Small substitutions at the interface of a two-helix minibinder

The target is a DUF1285 domain-containing protein from Myxococcia, and the surface that concerns us mixes greasy and charged ground. Strand residues L32, F42 and V77 form an oily patch, with the polar N72 and Q75 beside it. A loop running from R43 through E45, K46, I47 and D48 to H49 supplies charge, and a helix beyond it offers G51, T52, R54 and F55. The structures and the binding outcomes described here were all computed from predicted models, and none was measured in the laboratory.

The target sequence is: MSGKQNGIPTFHPTETESLHSIPTRFLVDGLLSFRTEGGWFFRGEKIDHKGTQRFLSAQLQRNEEGQYWVVNGPQRVLVEIEDVPFLIMSIDCQQEALVLLLNDGTEDILDPERFFLAEDGVMYAEVKSGKAGAKEGEGHLAMLSRQAVFQISDLFEEGEDGGFVLQWKGERFPIKPRTASVE

The 73-residue starting binder is: MSKKERIEEKARDILGGFENFSKMLQRALKYAENGEDEEEVVAELEFIRNQPTNFFSYSFSELIKIIKEEEDE

Backbone model:
């Protein structure tokens, strides 16, 4: 059987292959977009079904060029990302870990060294290190929801230089300015 | 959350998926009838062909897994 079906080549990744090596695309610009407010949009209309939204977020993969794709079996769709690919819905401050709940329904652990503040007051963290197309030691930016900020806010302190620090397990972690180093 | 509640929640999610994909299909067919951009209509139909299949395959497997769970204490 050829690797093509209806003029769209079929790709069946069997392992940890990156999106860079995937040969198949059926792409229409603007088909899918992800917005930090409102979630997923299909051809400009909001997808109201939360199960579908979580499922789409779980399919996100970043290629070597920093572009995000929904990848599901043979389907590859380029996603227009408004700001960041993921959202942190809540933070559970446990004794040993700051546990994040992401918008794809999965959990992660906050790395205090990878926690950022933008000039407009919005907070971000890196998530899914080494997953979804990220190399080991690299993550994806996620925006903290208002609820997540509230849940972790008791750990914030103002530093001597007017910046903010995250105080965690007896250590102080400067909250870094957000950069656009990840495309 | 109880086993019963988890089953009910997952079942609602699956039912909502049927409604969602039906609405998307109806929109795509309406655009096709109106002579909208053929390439975009084809891309939408290809998306709908694959996404529901995999969503339901995953979602039904999850529901079946919940139903088969032994009591955990």
């Amino acid at each position: 059987m050829s690797g093509k079906q209806n003029g769209i080549p079929t790709f069946h990744p069997t392992e940890t292959e990156s999106l860079h090596s995937i040969p198949t695309r059926f792409l229409v610009d603007g088909l899918l977009s992800f917005r930090t407010e409102g979630g997923w949009f299909f051809r400009g209309e909001k997808i109201d079904h939360k199960g579908t939204q979580r499922f789409l977020s779980a399919q996100l993969q970043r290629n070597e060029e920093g572009q995000y794709w929904v990848v599901n079996g043979p389907q590859r769709v380029l996603v227009e990302i408004e700001d960041v690919p993921f959202l942190i819905m809540s933070i559970d401050c446990q004794q040993e870990a700051l546990v994040l709940l992401l918008n794809d329904g999965t959990e992660d652990i906050l790395d205090p060294e990878r926690f950022f503040l933008a000039e407009d007051g919005v907070m971000y963290a890196e998530v899914k290190s080494g997953k979804a197309g990220a190399k080991e030691g690299e993550g994806h930016l996620a925006m903290l929801s208002r609820q997540a900020v509230f849940q972790i806010s008791d750990l914030f302190e103002e530093g001597e230089d007017g910046g903010f620090v995250l105080q965690w397990k007896g250590e102080r972690f400067p909250i870094k300015p957000r950069t656009a180093s990840v495309e | 959350m109880s086993k019963k509640e988890r089953i009910e929640e997952k079942a609602r999610d699956i039912l909502g998926g049927f409604e969602n994909f039906s609405k998307m299909l109806q929109r795509a067919l309406k655009y096709a009838e109106n002579g909208e951009d053929e390439e975009e209509v084809v891309a939408e139909l290809e998306f709908i062909r694959n996404q529901p299949t995999n969503f339901f395959s995953y979602s039904f497997s999850e529901l079946i897994k919940i139903i088969k769970e032994e009591e955990d204490e």

Two binder helices cover this surface. On the first, D13, G17 and N20 met H49, M24 touched F42, and R27 formed a salt bridge with E45. On the second, F47 sat on the oily patch, E44 paired with R43, and the binder's F55 lay near H49, G51 and the target's own F55. Each candidate below was made from the running best, which at first was the starting binder.

The first candidate was N54S. Following N54S, the complex with the target was predicted to be far less stable. N54, on the second helix, had rested against the target's F55 and N72 and hydrogen-bonded to N72. The model of the variant was too uncertain to show what S54 did. Serine is also polar but shorter, so it may not have reached as well. The starting binder was kept.

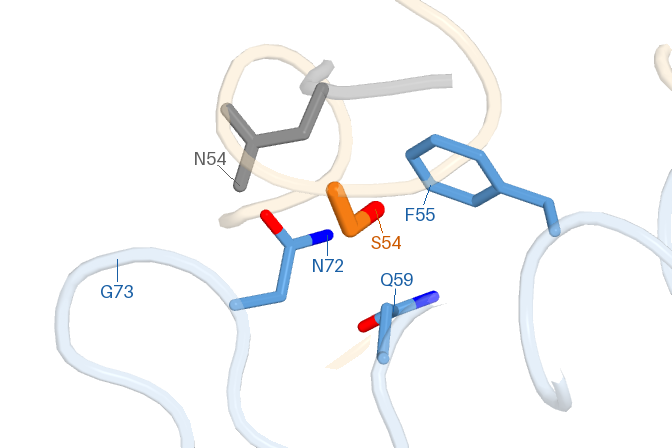
Close-up of N54S, with the old side chain gray, the new one orange and the target's F55, Q59, N72 and G73 blue. In every panel, a dashed line is a polar contact in that particular model; the text counts only contacts that most of the models share.

Next came E44D. The modelled interaction between the target and the E44D variant suffered badly. E44 had lain against F42 and R43 and formed a salt bridge with R43. Aspartate keeps the negative charge on a shorter side chain, which may have placed it poorly between an aromatic ring and an arginine. No reliable pose was available to test that idea, and the running best did not change.

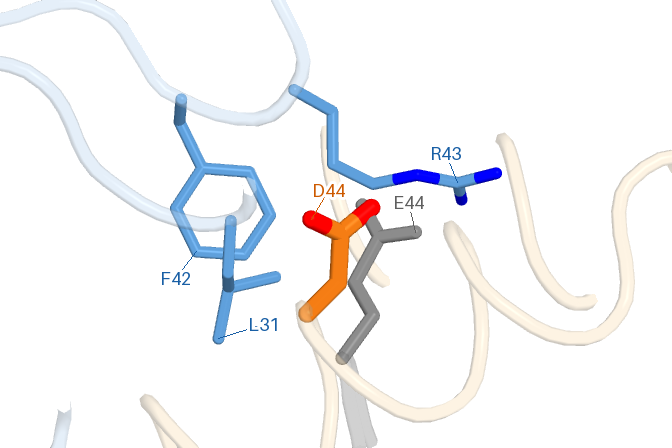
Close-up of E44D, with the target's L31, F42 and R43.

The same position was then changed by E44S. The E44S variant was scored against the running best, and its predicted binding was judged far better. S44 gave up the salt bridge but kept a hydrogen bond to R43. Elsewhere M24 gained contact with I47 and R27 moved against R43, while D13 lost its hydrogen bond to the backbone of G51. A small, uncharged side chain perhaps suits this spot beside F42 better than a buried charge. E44S became the running best.

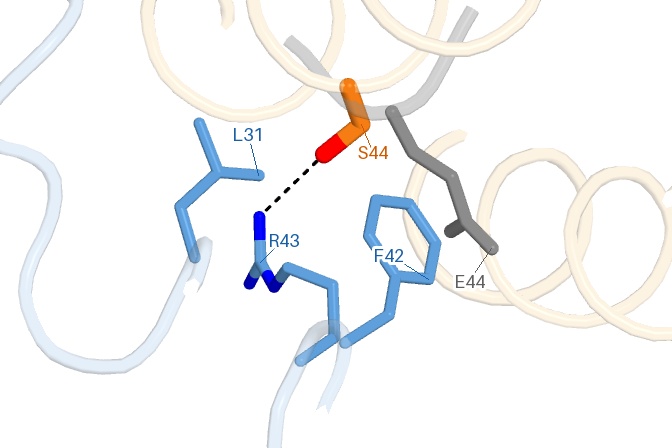
Close-up of E44S, with the target's L31, F42 and R43.

It was G17L that was evaluated next, and the resulting binder was predicted to be a much looser binder of the target than the running best. G17, on the first helix, had no side chain to place, and its backbone hydrogen-bonded to H49. L17 lay against H49 instead, and that backbone bond was gone. The whole pose shifted, and F21 lost T52, M24 lost I47 and the backbone of E46 lost Q75. The likely reason is size: leucine needs room where the helix sat close to the target. The substitution was dropped.

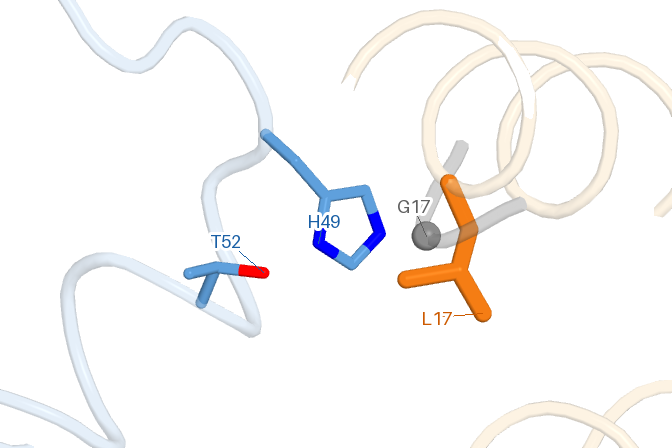
Close-up of G17L, with the target's H49 and T52.

The following candidate carried F55I. The F55I change seemed to hurt, and the predicted loss was large. The binder's F55 had touched H49, G51 and the target's F55. I55 still met the target's F55 and now T52, but not H49 or G51. The pose shifted, and contacts of F21 with T52 and of M24 with I47 disappeared. Isoleucine is greasy but lacks an aromatic ring, which may matter beside H49 and a phenylalanine. The running best stayed in place.

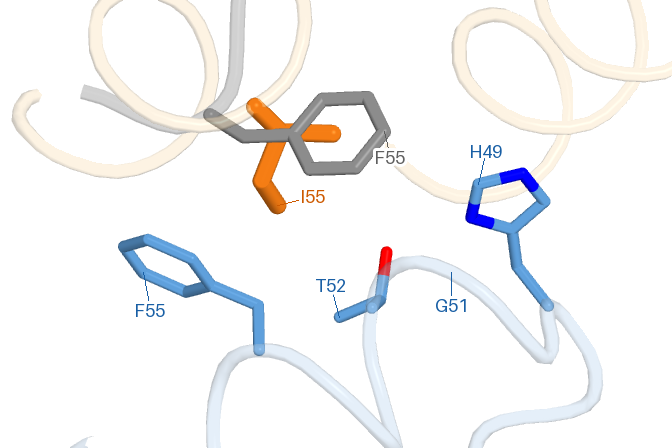
Close-up of F55I, with the target's H49, G51, T52 and F55.

Attention returned to the first helix with G16L. For the G16L variant, the predicted strength of binding shrank greatly. G16 had only grazed H49. The variant gave no dependable pose, so its contacts cannot explain the result, though the added bulk of leucine is a plausible cause. G16 was retained.

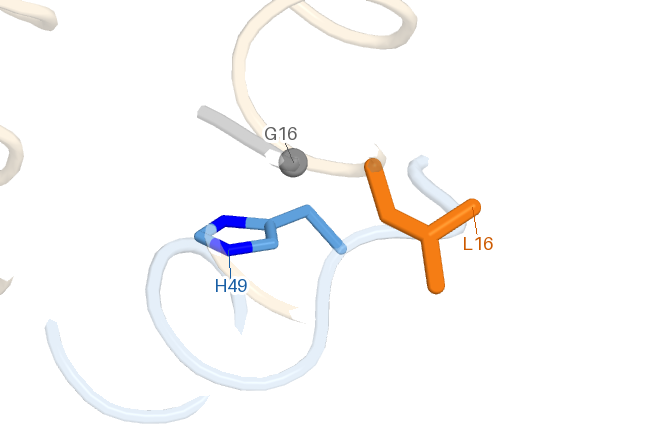
Close-up of G16L, with the target's H49.

One turn further along, the substitution was N20Q. Following N20Q, the complex with the target was predicted to be more stable. N20 had sat against H49 and hydrogen-bonded to T52. Q20 touched I47, H49 and T52, and its side chain hydrogen-bonded to the backbone of D48 and H49. Glutamine carries the same amide group on a longer chain, and the extra reach probably helped it engage the loop. N20Q joined E44S in the running best.

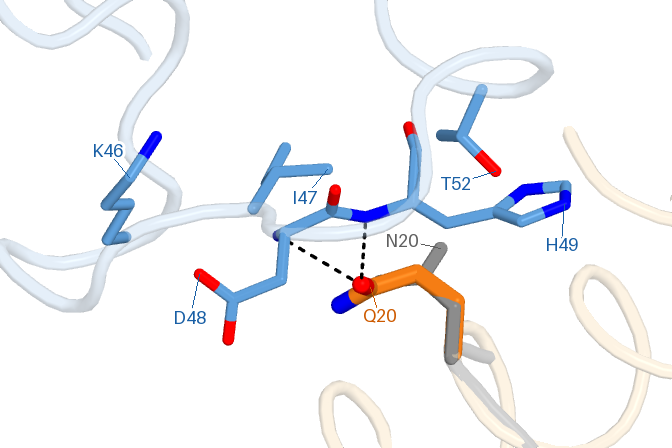
Close-up of N20Q, with the target's K46, I47, D48, H49 and T52.

The next candidate was D13Y. The modelled interaction between the target and the D13Y variant was essentially unaffected. D13 had hydrogen-bonded to H49 through both its backbone and its side chain. Y13 kept the backbone bond and laid its side chain on G51. Y31 gained a hydrogen bond to the backbone of D29 and E40 moved against R43, while G17 lost its backbone bond to H49 and contacts around the target's F55 and G51 thinned. Gains and losses may have offset each other. The running best was not replaced.

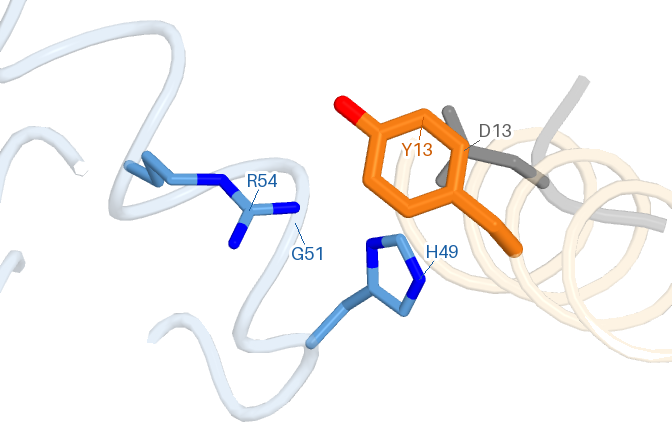
Close-up of D13Y, with the target's H49, G51 and R54.

At the middle of the first helix, M24W was tried. The M24W variant was scored against the running best, and its predicted binding was judged worse. M24 had touched F42 and I47; W24 kept both and added T52. The cost appeared nearby, where Q20 lost T52, K23 lost its salt bridge with D48 and R27 lost R43. The larger ring system probably crowded its neighbors. M24 was kept.

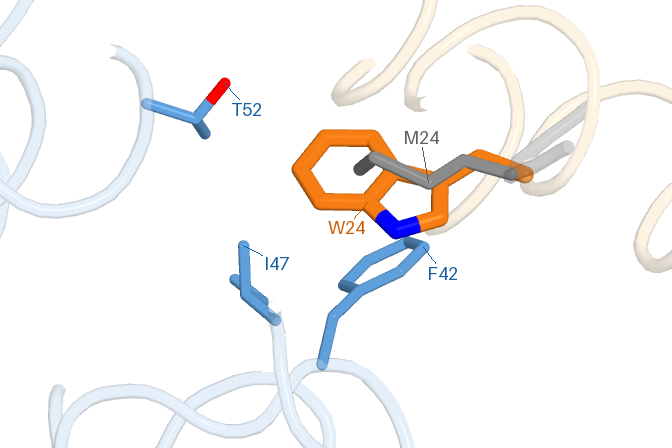
Close-up of M24W, with the target's F42, I47 and T52.

It was Y31P that was evaluated next, and the resulting binder was predicted to be about as tight a binder of the target as the running best. Y31, near the end of the first helix, had rested against R43. P31 had no lasting contact with the target. E40 moved against R43, which may have made up for the lost tyrosine, though R27 also came near R43, a pairing of like charges. The running best was unchanged.

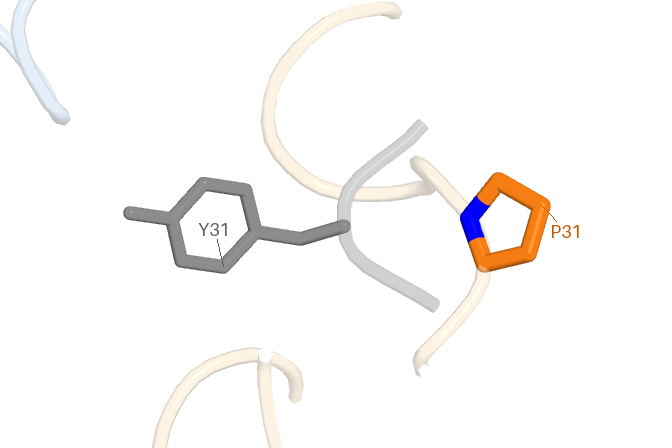
Close-up of Y31P, with no target residue close enough to be drawn.

The next substitution was K23N. The K23N change seemed to hurt, with weaker predicted binding. K23 had lain along E45 and formed a salt bridge with D48. N23 reached neither. E36 did gain a salt bridge with R43, but M24 lost I47 and R27 lost R43. Asparagine is shorter and has no charge to offer the acidic residues here, which fits the result. The lysine stayed.

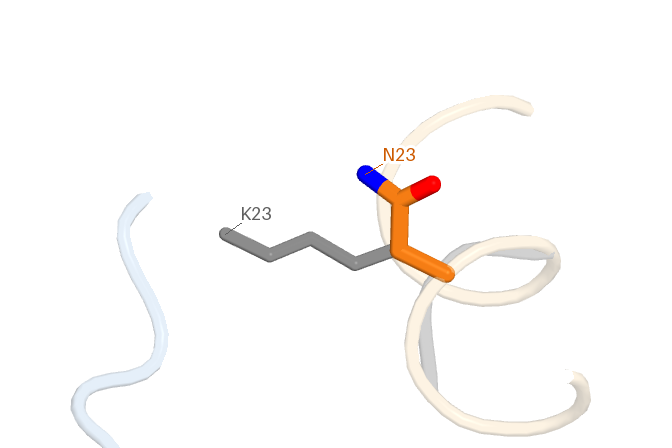
Close-up of K23N, with no target residue close enough to be drawn.

The same lysine was then replaced in K23E. For the K23E variant, the predicted strength of binding shrank. Once again the contacts with E45 and D48 were lost, as was that of R27 with R43. E36 paired with R43 and Y58 touched the target's F55, without rescuing the prediction. A negative charge would be expected to be repelled by E45 and D48. The running best still had K23.

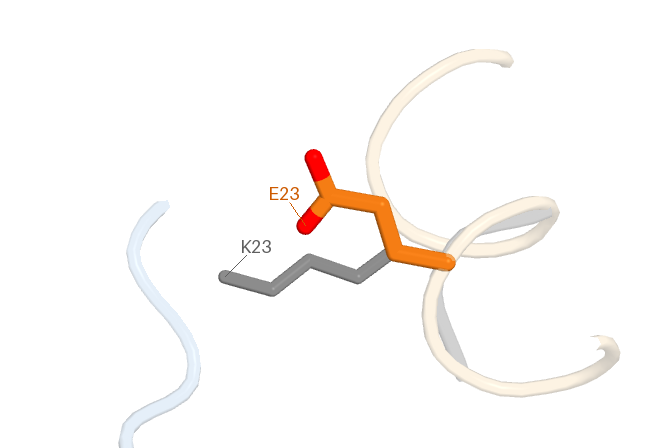
Close-up of K23E, with no target residue close enough to be drawn.

M24 was revisited with M24Y. Following M24Y, the complex with the target was predicted to be far less stable. M24 had sat against F42 and I47, both hydrophobic. With no trustworthy pose for Y24, its contacts give no explanation, but a rigid ring bearing a polar hydroxyl may fit this place less well than a flexible methionine. The candidate was set aside.

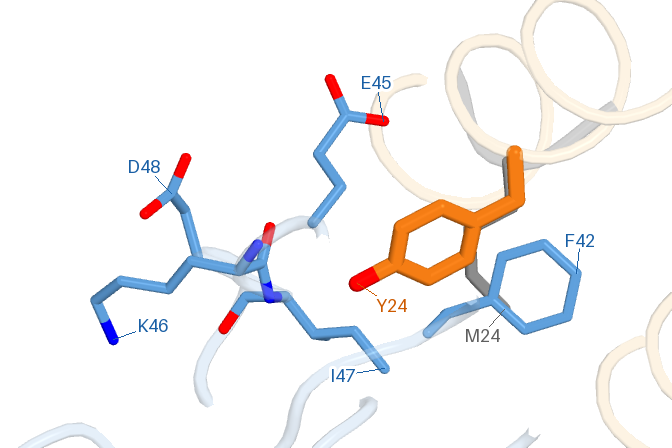
Close-up of M24Y, with the target's F42, E45, K46, I47 and D48.

On the second helix, the next candidate was R49K. The modelled interaction between the target and the R49K variant was more or less unaffected. Neither R49 nor K49 held a steady contact with the target, and the positive charge was conserved, so little change would be expected. The running best remained as it was.

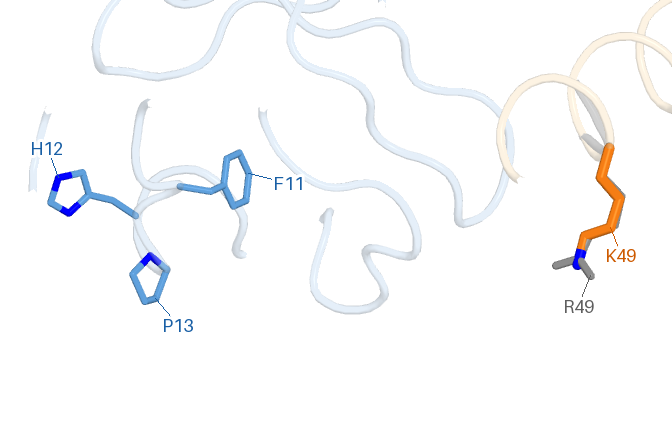
Close-up of R49K, with the target's F11, H12 and P13.

The binder's F55 was then changed by F55H. The F55H variant was scored against the running best, and its predicted binding was judged far worse. H55 kept contact with the target's F55 and hydrogen-bonded to T52, but H49 and G51 were lost, the pose shifted and M24 came away from I47. Histidine is aromatic yet smaller and more polar than phenylalanine, so a ring alone was apparently not enough. F55 was kept.

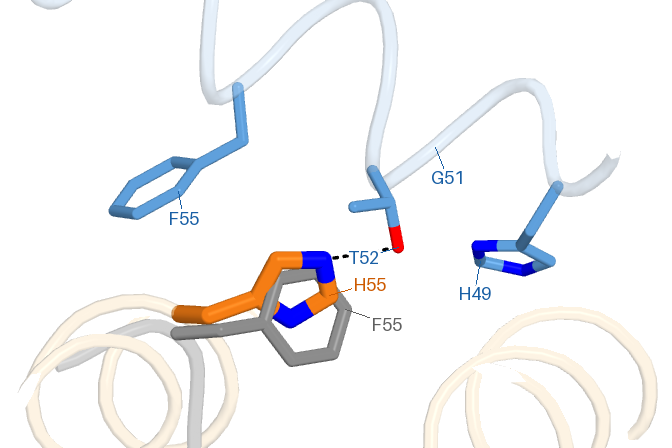
Close-up of F55H, with the target's H49, G51, T52 and F55.

It was F55I that was evaluated again, this time alongside Q20, and the resulting binder was predicted to be a much looser binder of the target than the running best. I55 again met T52 and the target's F55 while losing H49 and G51. Q20 lost T52, M24 lost I47 and F47 lost V77. As before, the missing aromatic ring is the simplest explanation. The running best held.

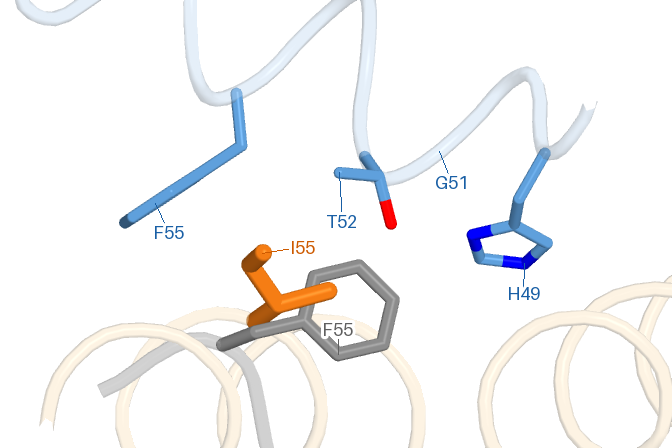
Close-up of F55I in the later background, with the target's H49, G51, T52 and F55.

The next candidate was Q51L. The Q51L change seemed to help, with stronger predicted binding. Q51 had hydrogen-bonded to Q59. L51 gave that up, lay against the target's F55, and hydrogen-bonded to N72 through its backbone. The pose shifted: F47 gained L31 and N72 and E40 gained R43, while I48 lost F42. A greasy side chain beside a phenylalanine is a sensible match, although the shift may have contributed too. Q51L was carried forward.

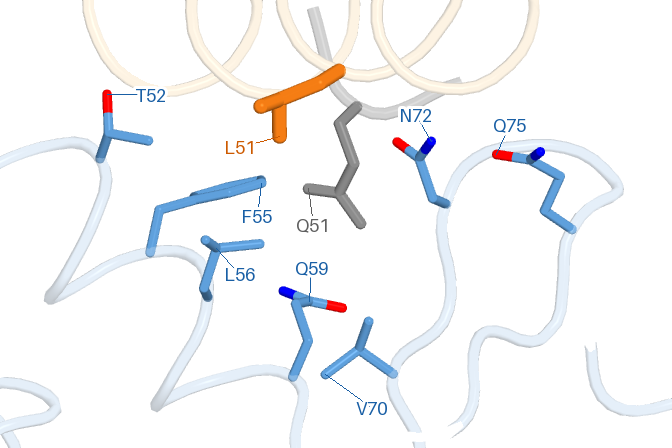
Close-up of Q51L, with the target's T52, F55, L56, Q59, V70, N72 and Q75.

That was the last candidate, and the overall best design is the starting binder with E44S, N20Q and Q51L. It was predicted to bind far better than the start, with a confidently modelled interface.

The final binder sequence is: MSKKERIEEKARDILGGFEQFSKMLQRALKYAENGEDEEEVVASLEFIRNLPTNFFSYSFSELIKIIKEEEDE

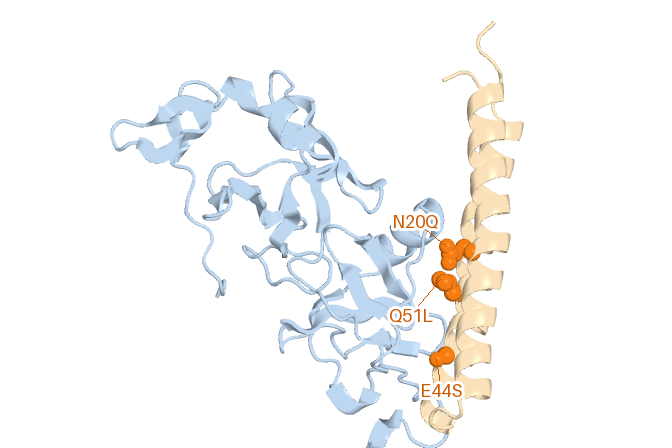
The whole final complex, with the target pale blue, the binder pale orange and the side chains that differ from the start shown as orange spheres.

For this target, the predictions favor a binder that matches each part of the surface in kind. Against the target's F55, H49 and G51, they favor phenylalanine at position 55; neither isoleucine nor histidine could replace it. Leucine at 51 adds a greasy contact with the same target phenylalanine, and F47 covers the oily patch around L32, F42 and V77, though it was never varied. Methionine at 24 suits F42 and I47 better than tryptophan or tyrosine. Along the loop, a long amide at 20 can reach the backbone of D48 and H49, and a lysine at 23 answers the acidic E45 and D48. Next to R43, a small serine at 44 was favored over either acid, so a salt bridge is not always worth its cost. Bulk is best avoided at 16 and 17, where the helix runs close to H49, and N54 is best left alone, though the reason is less clear. Positions 13, 31 and 49 tolerated the single changes tried there, which makes them reasonable places to adjust other properties.